Client: The target is a Nitrosopumilus output domain-containing protein from a Thermoprotei archaeon.

Target sequence: MGLPTRARLVKEAVDEALSLFGPSVREVVYYHCEVKFGVKREEVVFRLGELMSCLEEIFSEASKVVERQILDRLSVKLKVDLKGRGLRELAEGLEELLASL

Starting nanobody, numbered sequentially: QVQLVETGGGSVQAGDSLTLSCAASERTSGIVIEGWYRQVPGKEREPVAALIINTGGTNYADSVEGRFTISRDNAKNTMYLRMSSLKPEDTAVYYCAALVFNGNLQLKEYWGQGTQVTVSS

Computed backbone of the complex, before any changes:
Amino acid sequence: MGLPTRARLVKEAVDEALSLFGPSVREVVYYHCEVKFGVKREEVVFRLGELMSCLEEIFSEASKVVERQILDRLSVKLKVDLKGRGLRELAEGLEELLASL
Amino acid sequence: QVQLVETGGGSVQAGDSLTLSCAASERTSGIVIEGWYRQVPGKEREPVAALIINTGGTNYADSVEGRFTISRDNAKNTMYLRMSSLKPEDTAVYYCAALVFNGNLQLKEYWGQGTQVTVSS
Repeated sequence: MGLPTRARLVKEAVDEALSLFGPSVREVVYYHCEVKFGVKREEVVFRLGELMSCLEEIFSEASKVVERQILDRLSVKLKVDLKGRGLRELAEGLEELLASL
Repeated sequence: QVQLVETGGGSVQAGDSLTLSCAASERTSGIVIEGWYRQVPGKEREPVAALIINTGGTNYADSVEGRFTISRDNAKNTMYLRMSSLKPEDTAVYYCAALVFNGNLQLKEYWGQGTQVTVSS
């Protein structure tokens, strides 16, 4: 599995998790993250720590629910156990994780 | 359970304005995002506008941007959709929806029953 394919799977996991709450919610989150945090939709895969900060601003305590949904889907797509990790922790080792698969 | 009640629908002529209201039950707390959707007969329900409670950030469908404004009165727990420069293609049933965090690590989506807006040419 090449790096572009793994990056696509990360993007898909984020899209799917946000879509659980409806397409309007997903679009609002992406718009807010771009205008307030400078995270473009296509950059999310490389800026998961900033995505988490954006989710915390939008969702406050509920951001942990959204974070878990993203991680659960990513765990399935990449076939990697992500239990006990957060998005910020994943962001710090993301390049190495994607390369080791 | 969260209850959402839409009001303000009706029949108007093209170019007119109309304001919809969505009142959430008094005891409702934990609303994170609220929004308006619409359904035209024979088509799927589509998003119209959304508002992030914590930040006041808004998002609009391209077809309504510049004409519609979503807003909220937190004291009344009520969301509004001010629709101006209405067109016949805005004719639809309008639904409000809320995404609510209940503190038991649950996010749930709730819907109103809808209000009809009809715009004649």

Consultant: All structures and effects here come from computational prediction, and none is confirmed by experiment.

Client: Does T28I reduce the binder's predicted affinity for the target?

Consultant: Yes, sharply. The binder's T28, in CDR1, has no steady target contact, yet with isoleucine there the complex cannot be placed reliably. The contacts don't explain the loss, and the starting design remains the parent sequence.

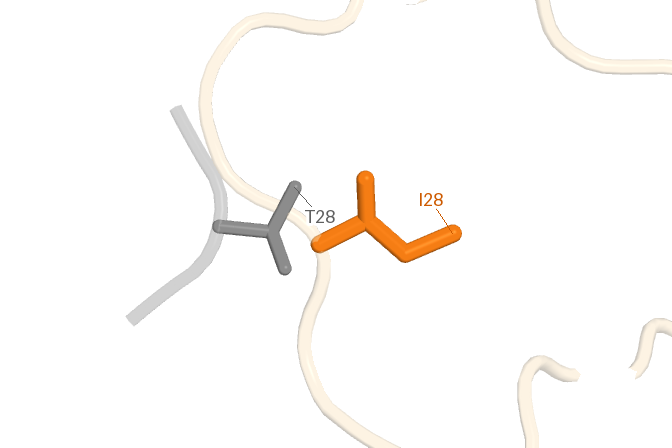
T28I, with the old side chain gray and the new one orange; target residues, blue in these close-ups, are too distant to appear here. Dashes in these pictures mark polar contacts in a single prediction; the text goes by what most predictions agree on, which may be fewer bonds.

Client: Assess whether G57T damages binding in the model.

Consultant: It doesn't; predicted binding improves. Glycine at this CDR2 position makes no lasting contact, whereas threonine packs against the target's Y31 and H32 and hydrogen-bonds to H32. Its methyl and hydroxyl probably suit these rings, which offer both a packing surface and polar atoms. Elsewhere, binder I33 gains contact with target V28, and framework Y37 meets target P23 and hydrogen-bonds to the S24 backbone. G57T joins the parent sequence.

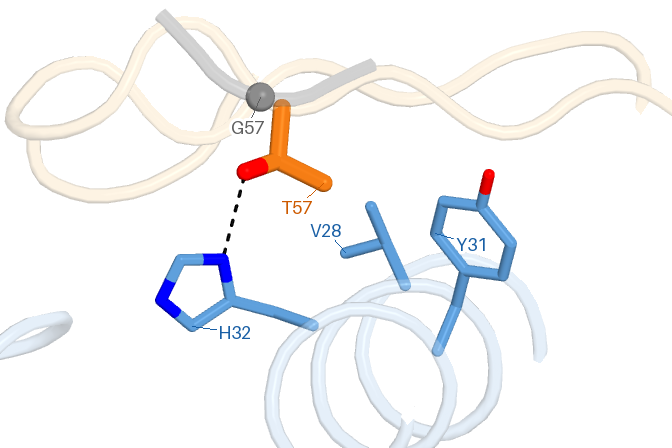
G57T beside target V28, Y31 and H32.

Client: Is the L107F variant predicted to bind worse than the parent sequence?

Consultant: Yes, far worse. The binder's L107, in CDR3, sits against a hydrophobic patch formed by target F21, F59, A62 and V65. With phenylalanine, no dependable pose emerges, perhaps because a rigid ring cannot fit where leucine does. Leucine stays.

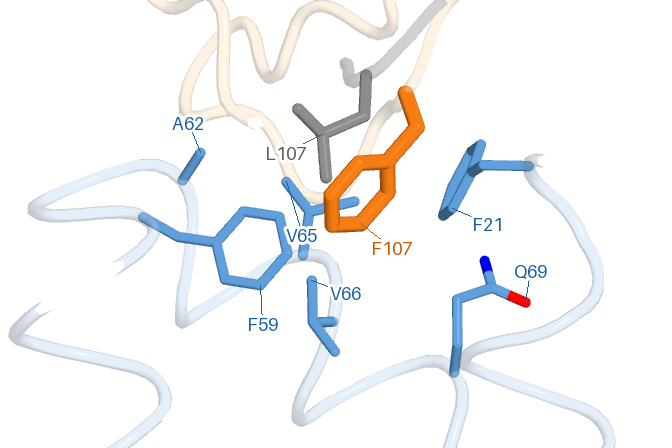
L107F overlaid on the parent pose, with target F21, F59, A62 and V65 among the residues drawn.

Client: Does L99W lower the expected affinity?

Consultant: Yes, by a lot. L99, also in the binder's CDR3, rests on target F21 and V25, and tryptophan leaves the binding arrangement uncertain. The large indole may crowd this spot, so the swap is dropped.

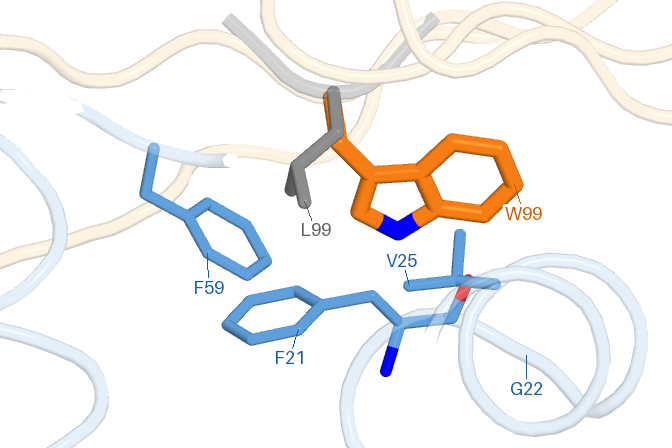
L99W overlaid on the parent pose, near target F21, G22, V25 and F59.

Client: Assess whether N54V harms modelled binding.

Consultant: It does; predicted binding suffers badly. In the binder's CDR2, N54 hydrogen-bonds to target S60 and to the backbone of I58. Valine's side chain can make no such bonds, which may be why the variant finds no convincing pose. It is not kept.

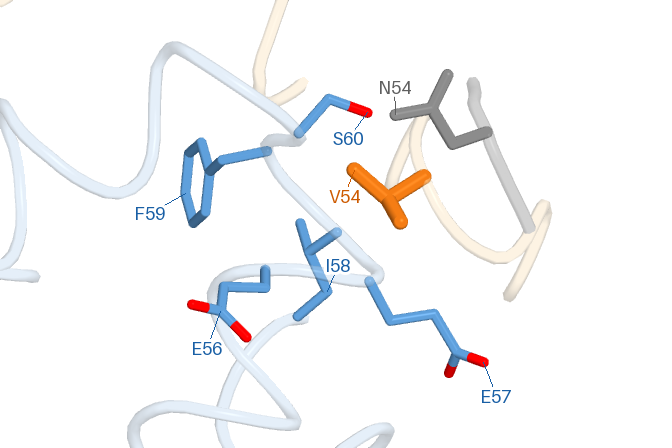
N54V overlaid on the parent pose, beside target E56 through S60.

Client: Is E34M expected to make a worse binder than the parent sequence?

Consultant: Yes, much worse. Neither glutamate nor methionine at this CDR1 position touches the target consistently, so the contacts give no explanation. The binder keeps E34, which might matter indirectly by supporting its own loops.

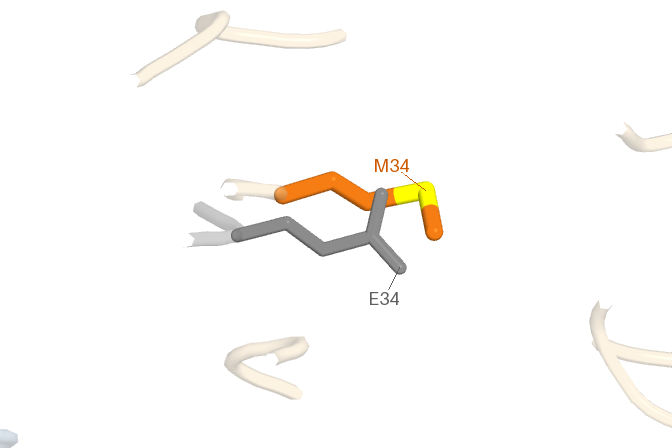
E34M, with no target residue near enough to draw.

Client: Does L107I reduce the computed affinity?

Consultant: Yes, steeply. Leucine's packing on target F21, F59, A62 and V65 gives way to an unresolved pose. Isoleucine is the same size but branches closer to the backbone, so this patch seems to select for shape as well as hydrophobicity. The parent sequence is unchanged.

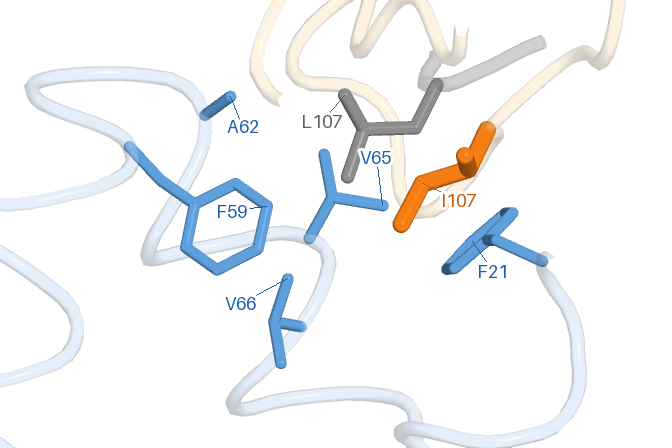
L107I overlaid on the parent pose, near target F21, F59, A62, V65 and V66.

Client: Assess whether F101Y damages predicted binding.

Consultant: It doesn't; modelled binding improves. Both rings at this CDR3 position pack on target E61 and A62. The added hydroxyl may suit the polar surroundings of the glutamate, but no new hydrogen bond appears, so that is conjecture. F101Y is carried forward alongside G57T.

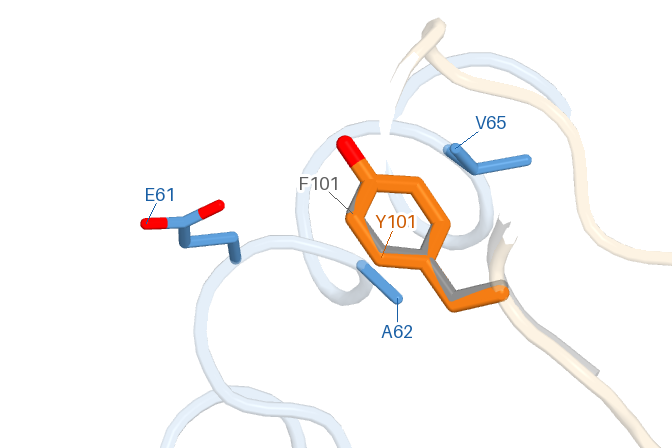
F101Y beside target E61, A62 and V65.

Client: Is the N54Y variant worse than the parent sequence in the predictions?

Consultant: Yes, it is worse. Asparagine's hydrogen bonds to the target's I58 backbone and S60 disappear, and the binder adopts another pose, with tyrosine against target F21, G22 and P23. The stiff, bulky ring probably cannot put its hydroxyl where the amide sat. The swap is set aside.

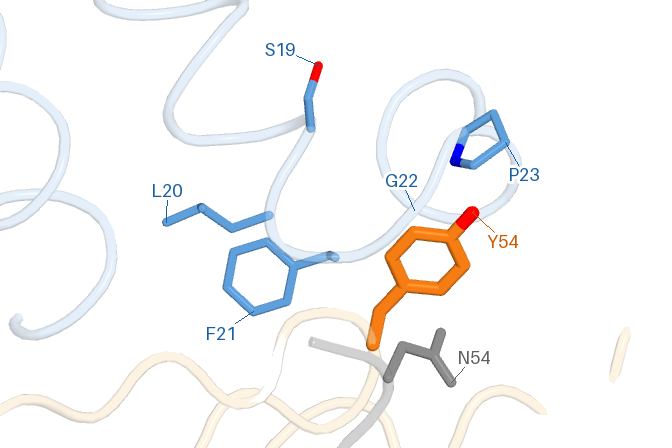
N54Y with the parent overlaid on the variant's pose, near target S19 through P23.

Client: With Y101 now in the binder, does L107F reduce predicted affinity?

Consultant: Yes, heavily. The binder docks differently, with phenylalanine on target V25, V28, I58 and F59. Of leucine's partners, F21, A62 and V65 are lost and only F59 remains. This again suggests that the ring fits the original patch poorly, and L107 is retained.

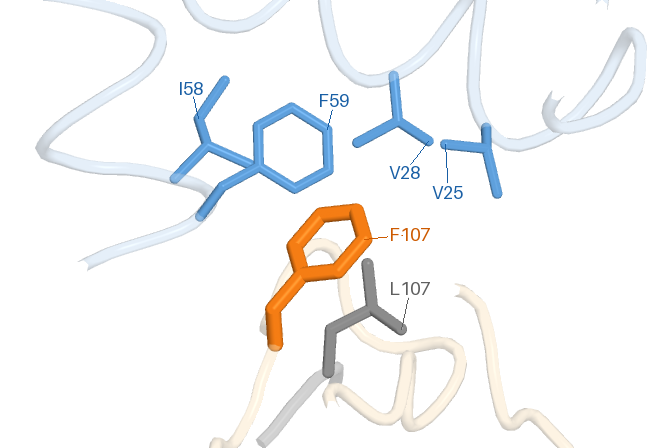
L107F with the parent overlaid on the variant's pose, near target V25, V28, I58 and F59.

Client: Assess whether E109Y weakens binding in the model.

Consultant: It doesn't; predicted binding is about steady. The binder's E109, in CDR3, only grazes target F21. Tyrosine packs on target V25 instead, and binder I33 picks up target I58. These contacts bring no clear benefit, so the parent sequence stands.

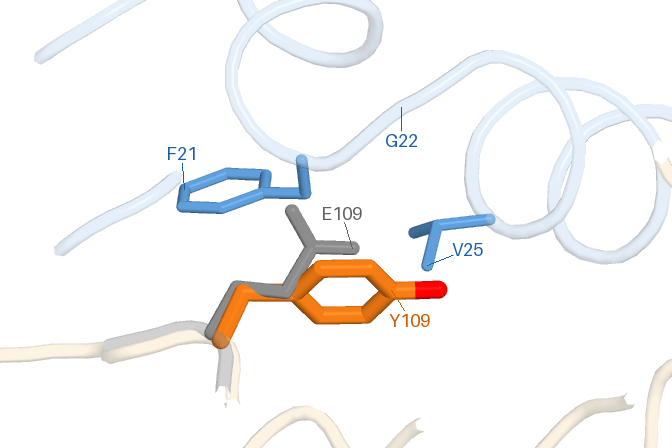
E109Y beside target F21, G22 and V25.

Client: Is the L99I variant computed to bind worse than the parent sequence?

Consultant: Yes, far worse. Leucine packs on target F21 and V25, while the isoleucine variant has no trustworthy pose. Since both a larger residue and an isomer fare badly, leucine's particular shape probably matters here too. It stays.

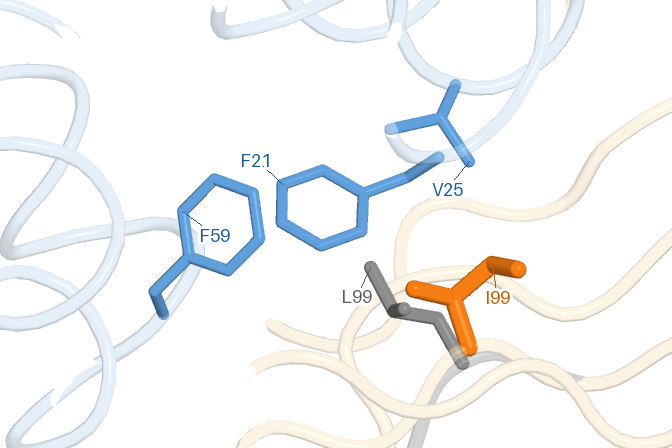
L99I overlaid on the parent pose, near target F21, V25 and F59.

Client: Does N54R reduce the binder's expected affinity?

Consultant: No, the prediction is that it raises it. Asparagine's bonds to the target's I58 backbone and S60 are replaced by a hydrogen bond to the E57 backbone and packing on S60. Unlike valine or tyrosine, arginine combines flexibility with several hydrogen-bond donors, which plausibly lets it reach the backbone at this helix end. Its charge may also suit the acidic neighborhood, though no salt bridge is seen. N54R enters the parent sequence.

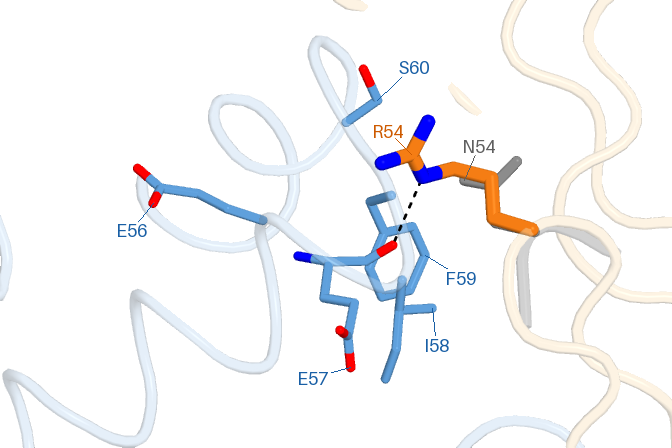
N54R beside target E56 through S60.

Client: Assess whether V32T damages computed binding.

Consultant: It doesn't; predicted binding is essentially stable. The binder's V32, in CDR1, packs on target I58 and F59. Threonine keeps only F59, while binder Y101 regains contact with target E61. The similar shape may be enough to offset the added polarity, but with no clear gain, valine stays.

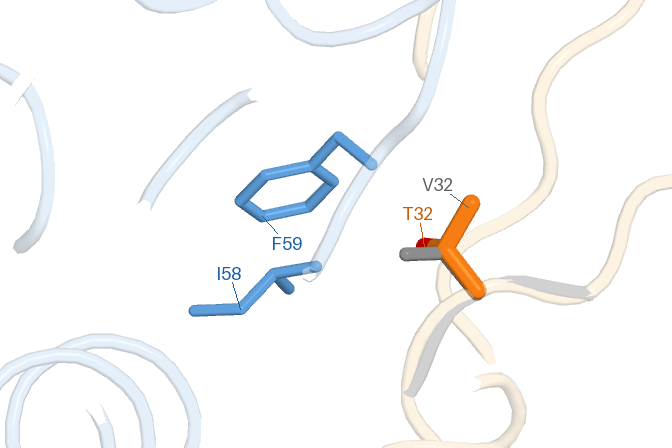
V32T beside target I58 and F59.

Client: With R54 in the binder, is the E109Y variant predicted to be worse than the parent sequence?

Consultant: No, it is roughly equivalent. Tyrosine again trades a glancing touch on target F21 for packing on V25. This position appears peripheral to the interface, and the swap is not adopted.

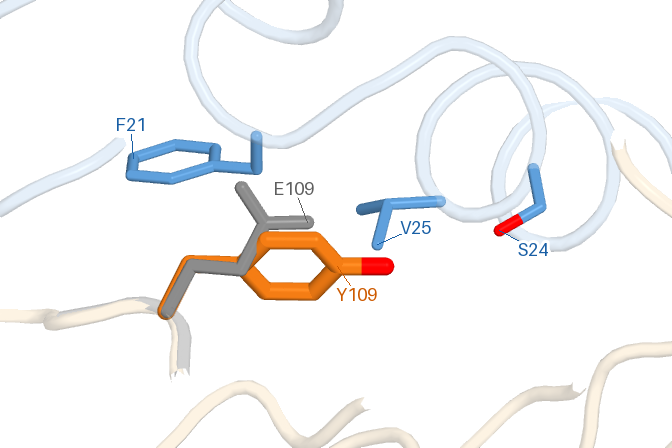
E109Y beside target F21, S24 and V25.

Client: Does K108V lower the modelled affinity?

Consultant: No, it leaves it about as is. Neither lysine nor valine at this CDR3 position holds a target contact, which probably explains the tolerance. The binder keeps K108.

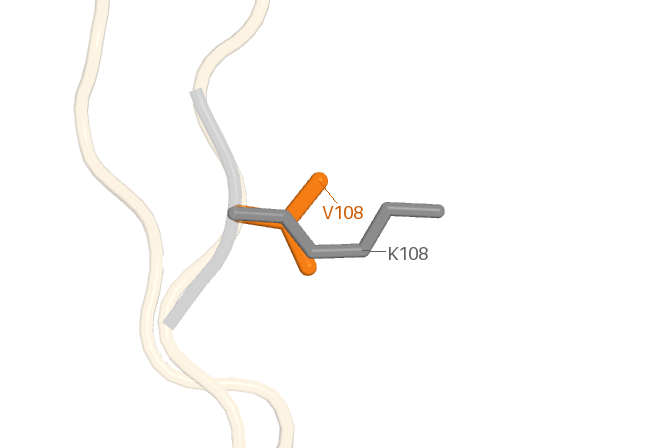
K108V, with no target residue within drawing range.

Client: Which design comes out best, and what does this target want from a binder?

Consultant: The best carries G57T, F101Y and N54R. It is predicted to bind far better than the starting design, with a confidently modelled interface.

Final sequence: QVQLVETGGGSVQAGDSLTLSCAASERTSGIVIEGWYRQVPGKEREPVAALIIRTGTTNYADSVEGRFTISRDNAKNTMYLRMSSLKPEDTAVYYCAALVYNGNLQLKEYWGQGTQVTVSS

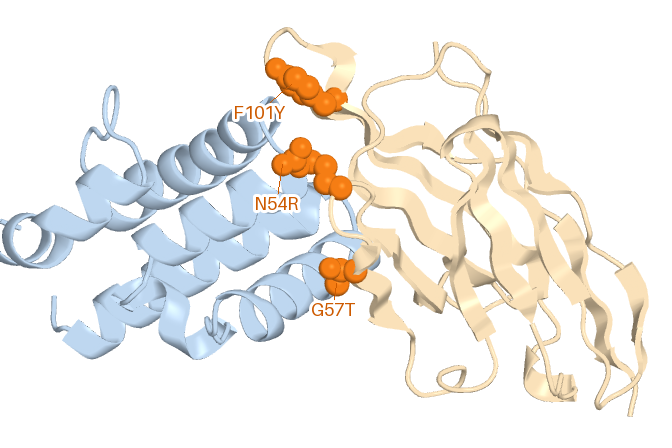
The final complex, with the target pale blue, the binder pale orange and the side chains that differ from the start as orange spheres.

Consultant: The predictions favor a closely fitted hydrophobic center. That means leucine at binder 99, against target F21 and V25, and at binder 107, against target F21, F59, A62 and V65. Binder V32, I33 and I52 extend this packing across target V25, V28, I58 and F59, and binder L105 covers target V65. Framework Y37 and P47 meet target P23 and S24, though of these supporting residues only V32 is varied.

Around that center, the predictions favor side chains able to hydrogen-bond: threonine at binder 57 for target Y31 and H32, flexible arginine at 54 for the target's E57 backbone, and tyrosine over phenylalanine at 101, beside target A62.

They argue against aromatic bulk or isoleucine at binder 99 and 107, and against valine or tyrosine at 54. The swaps at 32, 108 and 109 change little. A lack of target contact does not make a position safe to alter, however, since T28I and E34M both carry large predicted losses.